Mutating a minibinder against the bacterial transcriptional regulator MntR

Target sequence, MntR: MEDVWKQFEENNITHSAAHHILAVKDLRESRGYARVTDVAKYLNITTGSASTNLKNLKNKGLVIEDDNRFLALSTEGRSLAEAVLLRKQLFFQFLIDVLGVSPEQAEIDACKTEHLISGETAGKLQKFLSQFKQAA

Starting minibinder, 88 residues: MSEEFRRRADRLRRMFEELRRIRPDYASRYGQYFRYYLDLFERAFAGGESDAVLRRAVDRLEALVEALVRRLRSEGEEEVEEVLRKYR

Co-folded model of the target and the binder:
């Protein structure tokens, strides 16, 4: 029981990092720029919380902040964001196409799980989905 | 037949783009999945896949637009109704 809660806590930290990286990616793609306050609004969290998480990502070399305080992803940050996004999309597709989960619930569940799936599992899931026939 | 699915997909893409302007944050949450399924549709269409495959892909796009509409309505965004009227 306690080990499960510890893993959830560790995964929540990783989950938060994934959300912040994807938020920066999406904001830059949709409006051309991303600031800490934009990320906070995007994720529906406090500016202080977003600032702390983004500082950690900058320290890890995944996020870059320019002189105008605009955020961007480094090359490594973009690669990570794309990997996380693909896992999210594959699991979302599995939930909808295979299990018949509603889009609203599938979005929630995919967001909770994208950082938990290994690259091996994602690759096999992608292959499975490319060949999946819907049961009659 | 397959041209009808392409026309439906194009309409849904335009609707999604207009809904995105209302609340970019909510549209972004579904936008990652919408783009993913739109890419699946385009590949299936270019690959000459069956009507059944194309219909499923378009139905998924429609389900995502409908989910975004439901979310926008729940947030009180009345502009969504203007978009829906435009694409009746």
């Amino acid at each position: 029981m306690e080990d499960v809660w510890k893993q959830f806590e560790e995964n929540n930290i990783t989950h938060s990092a994934a959300h912040h990286i994807l938020a920066v990616k999406d904001l830059r793609e949709s409006r051309g720029y991303a600031r800490v306050t934009d990320v906070a609004k995007y994720l529906n969290i406090t500016t202080g919380s977003a600032s702390t998480n983004l500082k950690n990502l900058k320290n890890k070399g995944l996020v870059i902040e320019d002189d105008n305080r605009f955020l961007a992803l480094s090359t490594e940050g973009r690669s990570l964001a794309e990997a996380v996004l693909l896992r999210k999309q594959l699991f979302f597709q599995f939930l909808i196409d295979v299990l018949g989960v509603s889009p609203e619930q599938a979005e929630i569940d995919a967001c909770k799980t994208e950082h938990l799936i290994s690259g091996e599992t994602a690759g096999k899931l992608q292959k499975f989905l490319s060949q999946f026939k819907q049961a009659a | 037949m397959s041209e009808e699915f392409r026309r439906r997909a194009d309409r849904l893409r335009r609707m999604f783009e207009e809904l995105r302007r209302i609340r970019p944050d909510y549209a972004s949450r579904y936008g990652q999945y919408f783009r993913y399924y739109l890419d699946l549709f385009e590949r299936a269409f270019a690959g000459g896949e069956s009507d059944a495959v194309l219909r499923r892909a378009v139905d998924r796009l429609e389900a995502l637009v409908e989910a975004l509409v439901r979310r926008l309505r729940s947030e009180g965004e009345e502009e969504v109704e203007e978009v829906l009227r435009k694409y009746r």

The site on MntR was mostly helical. It offered the hydrophobic side chains of Leu85, Phe92 and Ile96, the polar Lys88, Gln89 and Gln93, and the acidic Asp97, Glu104 and Glu107. The starting binder met this surface with its second and third helices, while the loop before helix 2 reached target Asp26 and Tyr42. Every structure, contact and binding outcome described here came from computational prediction, and none was measured.

Each mutant was made from the best design available at that point, called the template, and was compared with it. All mutations were in the binder.

1. The first mutant combined Pro24 to Phe, in the loop, with Phe45 to Tyr, in helix 2. Neither original residue had a steady contact with the target. The mutant was a better predicted binder and became the template. Phe24 now lay against target Leu27 and Ser30, whereas Tyr45 stayed clear of MntR. Binder Arg35 gained a salt bridge to target Asp26, binder Ser28 lost its hydrogen bond to that residue, and binder Arg29 reached target Glu107. Extra surface buried by the new aromatic ring was a plausible cause, although the two mutations were not separated here.

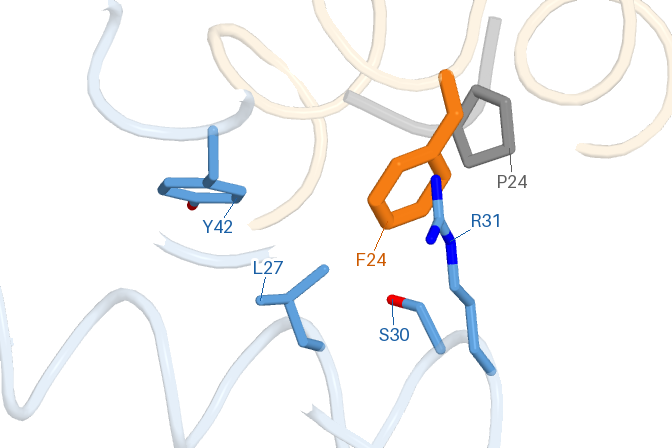
Pro24 to Phe, with the old side chain in gray, the new one in orange, and target Leu27, Ser30, Arg31 and Tyr42 in blue. Only one of the repeated predictions is pictured each time, with dashes for its possible hydrogen bonds; the discussion ignores those that don't recur across predictions.

2. Arg29 to Pro changed a residue early in helix 2 that rested against target Glu107. Computed binding went down, and the template was kept. Proline still touched Glu107, and binder Arg20 and Ser28 even gained polar contacts. The likely cost was the removal of a positive charge beside an acidic residue, or the constraint that proline places on the backbone.

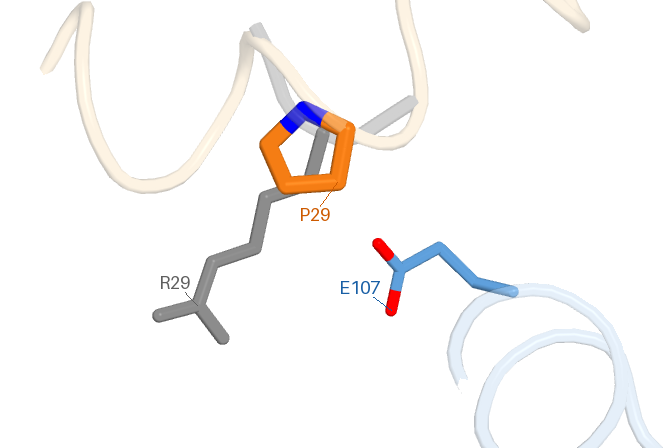
Arg29 to Pro, shown with target Glu107.

3. Three mutations came together: Ser28 to Gly, Arg29 to Ala and Tyr37 to Arg. Ser28 had touched target Tyr42, and Arg29 target Glu107. Tyr37, in helix 2, had lain against target Phe92 and Gln93 and hydrogen-bonded to Asp97. This was a far poorer predicted binder and was dropped. No reliable arrangement of the complex emerged, so new contacts could not be read. Losing Tyr37 was the leading suspect, since arginine can pair with an aspartate but is a poor substitute for a ring packed against phenylalanine. The other mutations may also have contributed.

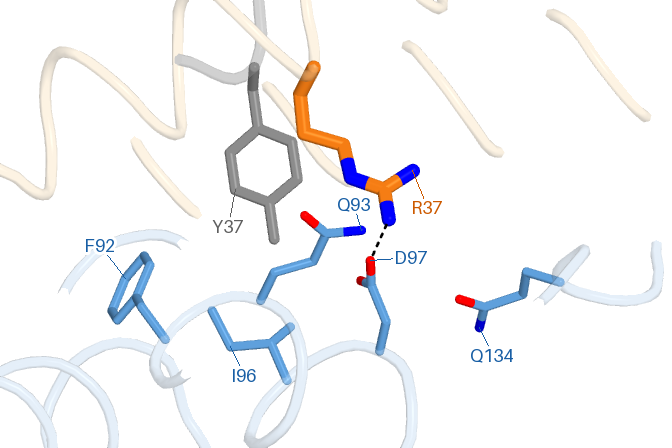
Tyr37 to Arg among target Phe92, Gln93, Ile96, Asp97 and Gln134.

4. Tyr33 to Met in helix 2 was paired with Arg56 to Ser in helix 3. Tyr33 had sat among target Lys88, Gln89, Phe92 and Glu107, and Arg56 had touched target Gln134. The pair was predicted to destabilize the complex severely, so the template stood. The binder could not be placed with any certainty. A flexible methionine probably could not fill the space of a broad, rigid ring, but its effect could not be separated from that of losing Arg56.

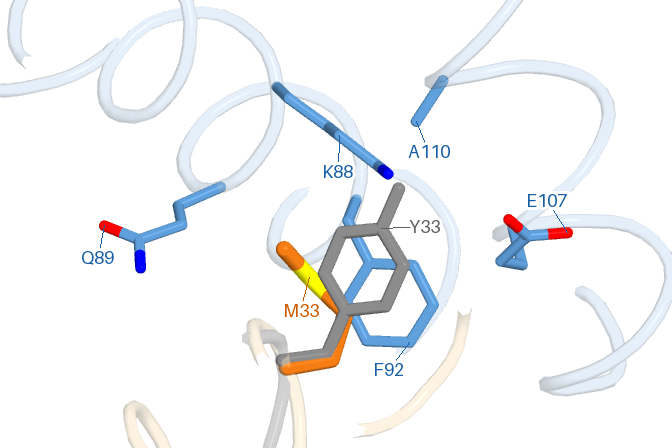
Tyr33 to Met, with target Lys88, Gln89, Phe92, Glu107 and Ala110.

5. This mutant carried Tyr36 to Leu in helix 2 and Arg70 to Lys in helix 3. Tyr36 had lain along target Gln89 and Gln93, hydrogen-bonding to the latter, and Arg70 had formed a salt bridge with target Glu104. The result was a poorer predicted binder, and neither mutation was kept. Leu36 retained only the Gln89 contact, while Lys70 just grazed Glu104. Both replacements were shorter and each gave up a polar interaction, so either could have accounted for the decline.

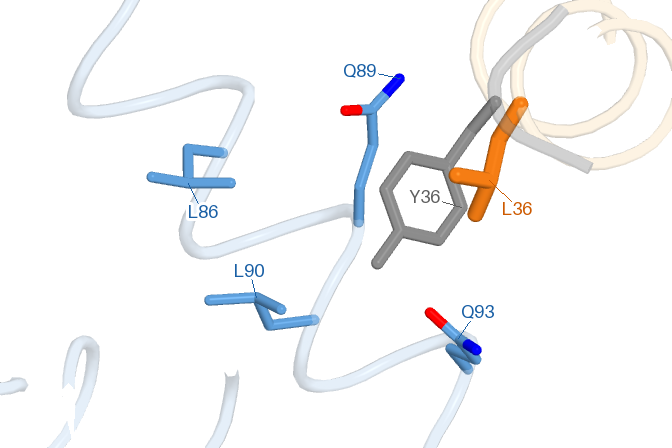
Tyr36 to Leu beside target Leu86, Gln89, Leu90 and Gln93.

6. Met15 to Arg altered a helix 1 position with no lasting target contact. Computed binding went up, and Arg15 was carried forward. The arginine made no lasting contact either, although binder Arg29 shifted from target Glu107 to Tyr42. The contacts did not explain the gain. Added positive charge may have suited the acidic site from a distance.

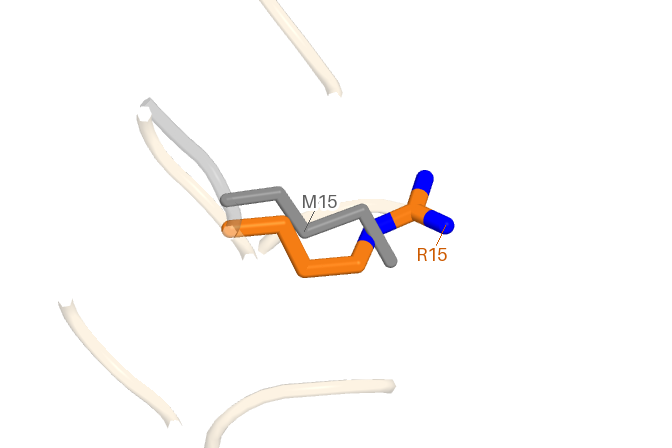
Met15 to Arg, with no target residue near enough to be drawn.

7. Ser28 to Gly was next tried alone. In this template the loop serine had no consistent partner on MntR. Computed binding was essentially unchanged, and the template kept its serine. Gly28 only brushed target Asp26 and Tyr42. The serine side chain therefore seemed dispensable, which suggested that the large loss in mutant 3 owed more to the other two mutations.

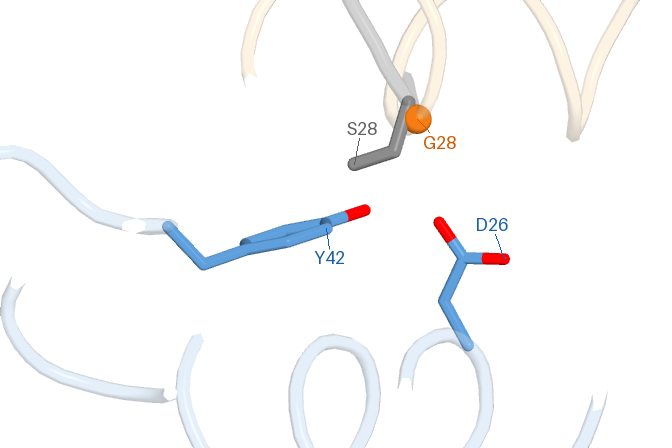
Ser28 to Gly near target Asp26 and Tyr42.

8. Asp25 to Ser, in the loop, was combined with Tyr36 to Leu. Asp25 had lightly touched target Tyr42, while Tyr36 had engaged target Gln89 and Gln93. The combination was predicted to destabilize the complex and was set aside. Ser25 settled against Tyr42, but Leu36 lost both the packing and the hydrogen bond with Gln93. The salt bridge from binder Arg35 to target Asp26 also disappeared. Suspicion fell on the leucine shared with mutant 5, though neither mutant isolated it.

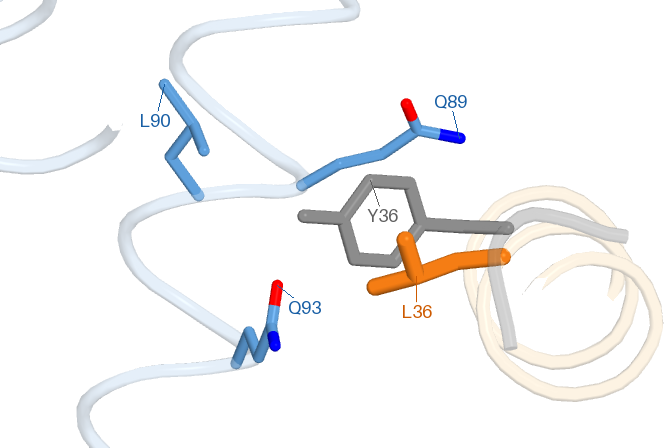
Tyr36 to Leu, shown with target Gln89, Leu90 and Gln93.

9. Asp39 to Arg reversed a charge in helix 2, at a position that had no steady contact with MntR. A better predicted binder resulted, and it became the template. Arg39 made only a glancing contact with target Gln89, and binder Arg29 moved back from target Tyr42 to Glu107. Such small changes hardly explained the outcome. As in mutant 6, a more positive binder may have better complemented the target's acidic groups.

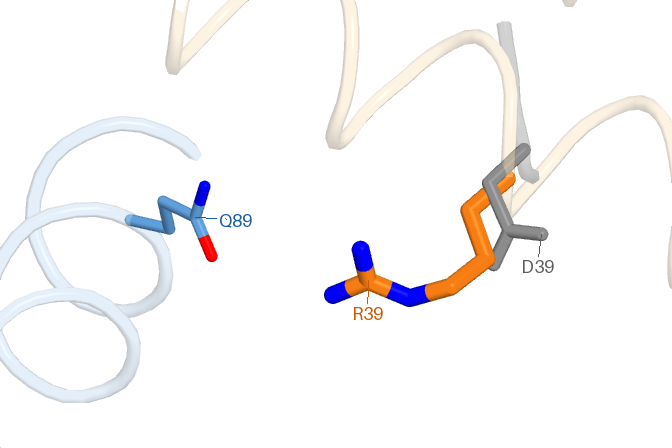
Asp39 to Arg next to target Gln89.

10. Arg60 to Asn replaced a helix 3 residue that leaned on target Ile96 and formed a salt bridge with Asp97. Computed binding went down sharply, and Arg60 stayed. Asn60 hydrogen-bonded to Asp97 but no longer reached Ile96, and binder Arg20, Ser28 and Arg29 lost contacts too. Arginine apparently did two jobs here, packing with its long side chain and pairing with its charged tip. A short, neutral amide could not match that combination.

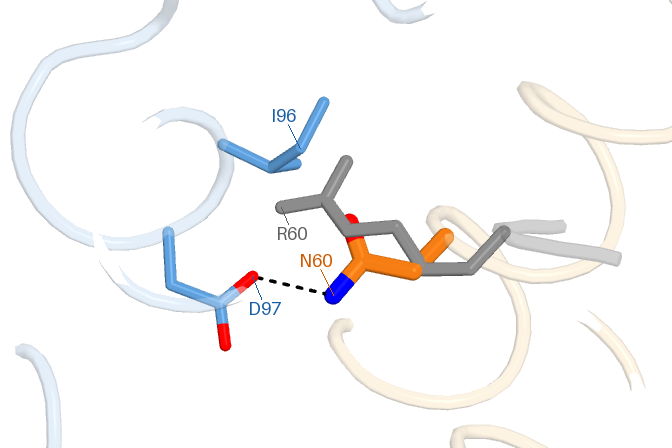
Arg60 to Asn, with target Ile96 and Asp97.

11. Phe24 to Gly removed the loop ring, which by now rested on target Ser30 and Arg31. The mutant was a poorer predicted binder and was discarded. Gly24 had no stable contact, and the salt bridge between binder Arg20 and target Asp26 was lost. This supported a packing role for the phenylalanine introduced in mutant 1, although glycine may also have loosened the loop.

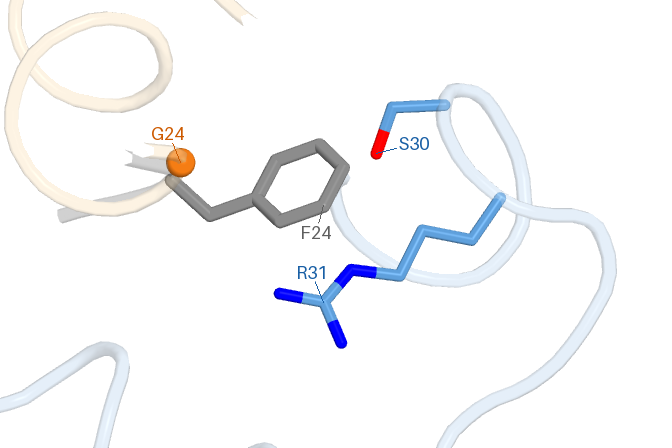
Phe24 to Gly beside target Ser30 and Arg31.

12. Asp25 to Ser was made by itself, at a position that only skimmed target Lys41 and Tyr42. The mutation was predicted to destabilize the complex, leaving the template as it was. Ser25 lay more closely against Tyr42, yet binder Arg20 lost its salt bridge to target Asp26. The aspartate may have helped through attraction to Lys41 or by shaping the loop. Removing negative charge was evidently not favorable at every position.

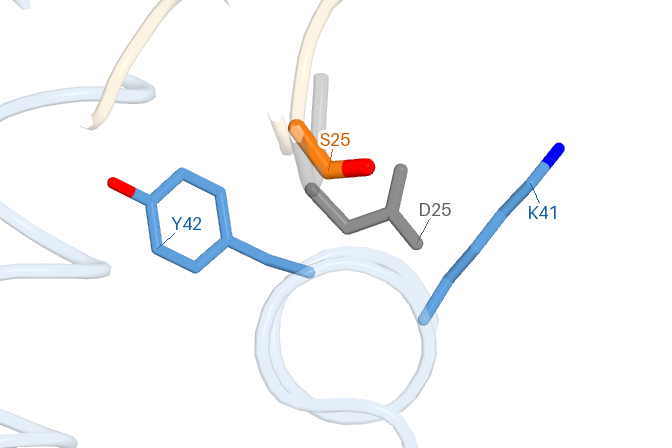
Asp25 to Ser near target Lys41 and Tyr42.

13. Each helix received a mutation: Glu17 to Ala, Gln32 to Pro and Glu75 to Leu. Neither glutamate had a steady target contact. Gln32 had touched target Asp26 and Leu85 and made a backbone hydrogen bond to Gln89. Computed binding went up, and all three mutations entered the template. Pro32 preserved the glutamine's contacts, while Ala17 and Leu75 remained off the interface. In the loop, binder Asp25 settled against target Lys41, and binder Tyr26 formed backbone-to-backbone hydrogen bonds with target Lys41 and Tyr42, though binder Ser28 and Arg29 each lost a contact. Proline near the start of helix 2 might have favored this loop arrangement, and removing two negative charges might also have helped. No single mutation could be credited.

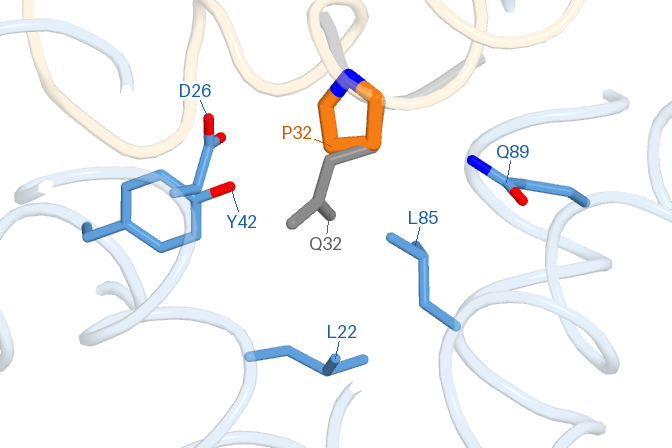
Gln32 to Pro among target Leu22, Asp26, Tyr42, Leu85 and Gln89.

14. Asp25 to Ser and Arg60 to Asn were applied together. Asp25 had rested on target Lys41, and Arg60 had engaged target Ile96 and Asp97. This gave a poorer predicted binder, which was not retained. Ser25 contacted target Tyr42 instead, and Asn60 made only a hydrogen bond to Asp97. Binder Tyr26 lost its backbone hydrogen bonds to the target. New contacts from binder Phe24, Ser28 and Arg29 apparently did not compensate, in keeping with the decline each mutation had caused alone.

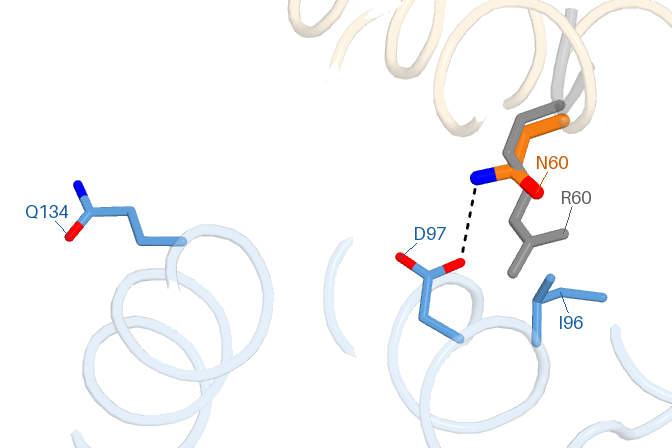
Arg60 to Asn, shown with target Ile96, Asp97 and Gln134.

15. Tyr36 to Leu was now the sole mutation, replacing the ring that lay along target Gln89 and Gln93 and hydrogen-bonded to Gln93. Computed binding went down, so the tyrosine remained. Leucine touched both glutamines but lacked the hydrogen bond. Farther away, binder Tyr26 let go of target Lys41, Tyr42 and Asn44, while its neighbors gained other contacts. This polar patch seemed to prefer a side chain that could both pack and hydrogen-bond, a reading that also fitted mutants 5 and 8.

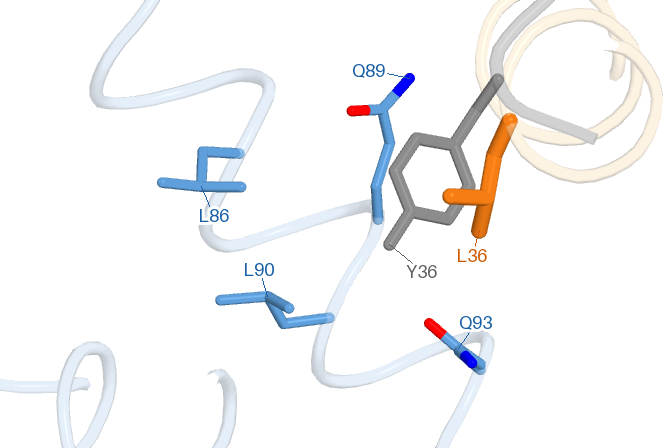
Tyr36 to Leu, with target Leu86, Gln89, Leu90 and Gln93.

16. Ile22 to Val, in helix 1, joined Asp25 to Ser and Tyr36 to Leu. Ile22 had no regular partner on MntR, Asp25 had touched target Lys41, and Tyr36 had engaged target Gln89 and Gln93. Together they were predicted to destabilize the complex, and the template was unchanged. Val22 stayed out of contact, Ser25 lay against target Tyr42, and Leu36 lacked the Gln93 hydrogen bond. Binder Tyr26 again lost its hold. The mutations at 25 and 36, each unfavorable alone, probably explained the result, and the effect of valine remained unknown.

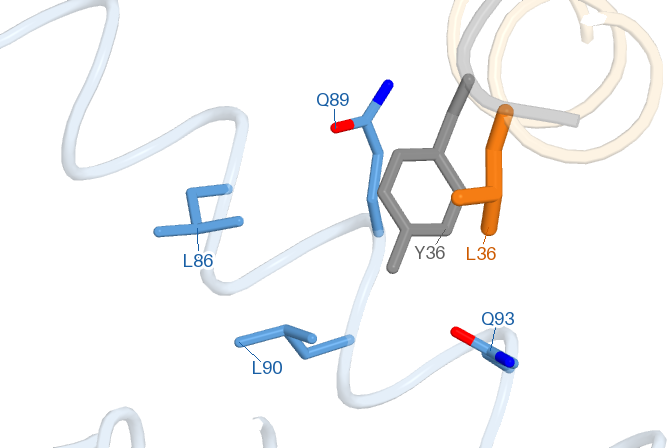
Tyr36 to Leu alongside target Leu86, Gln89, Leu90 and Gln93.

17. Ala67 to Ile enlarged a helix 3 side chain that sat against target Pro103. The mutant was a far poorer predicted binder and was rejected. It yielded no dependable model of the complex. The likeliest explanation was crowding: where a helix approaches its partner closely, a methyl group can fit but a branched isoleucine may force the surfaces apart.

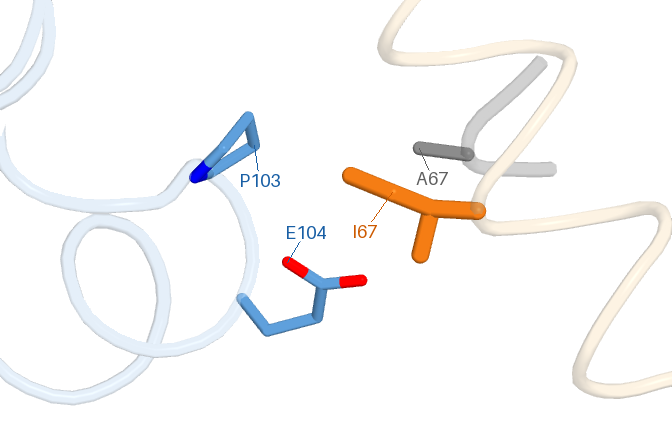
Ala67 to Ile beside target Pro103 and Glu104.

The best design overall was mutant 13, a far better predicted binder than the starting design, with a confidently modelled interface. It carried Met15 to Arg, Glu17 to Ala, Pro24 to Phe, Gln32 to Pro, Asp39 to Arg, Phe45 to Tyr and Glu75 to Leu.

Final sequence: MSEEFRRRADRLRRRFAELRRIRFDYASRYGPYFRYYLRLFERAYAGGESDAVLRRAVDRLEALVEALVRRLRSLGEEEVEEVLRKYR

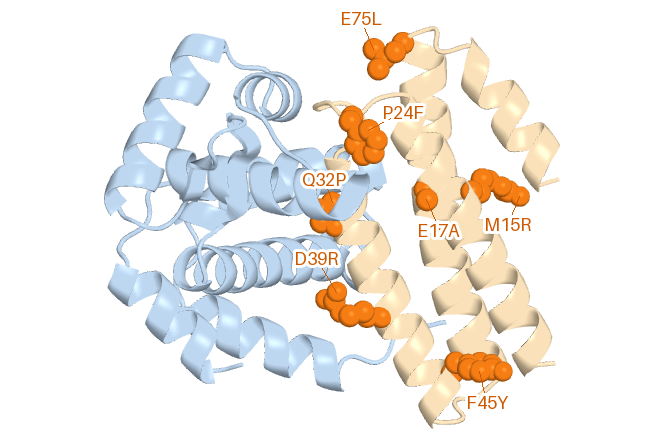
The final complex, with MntR in pale blue, the binder in pale orange, and the side chains that differ from the start as orange spheres.

Against MntR, the predictions favored a row of tyrosines on binder helix 2, at positions 33, 36 and 37. Their rings covered target Gln89, Phe92 and Gln93, and the latter two tyrosines added hydrogen bonds to target Gln93 and Asp97. The evidence was direct for Tyr36, whereas Tyr33 and Tyr37 were only changed alongside other residues. On binder helix 3, the predictions favored a long, positive arginine at 60, spanning target Ile96 and Asp97, and a small alanine at 67. Binder Arg70 paired with target Glu104, though its contribution was never isolated.

In and around the binder loop, the favored arrangement had an aromatic residue at 24, aspartate at 25, arginine at 29, and the Tyr26 backbone paired with target Lys41 and Tyr42. Arginines at binder positions 15 and 39 raised computed binding with little or no direct contact. The predictions argued against added bulk at 67, a short neutral residue at 60, leucine at 36, proline at 29, serine at 25 and glycine at 24.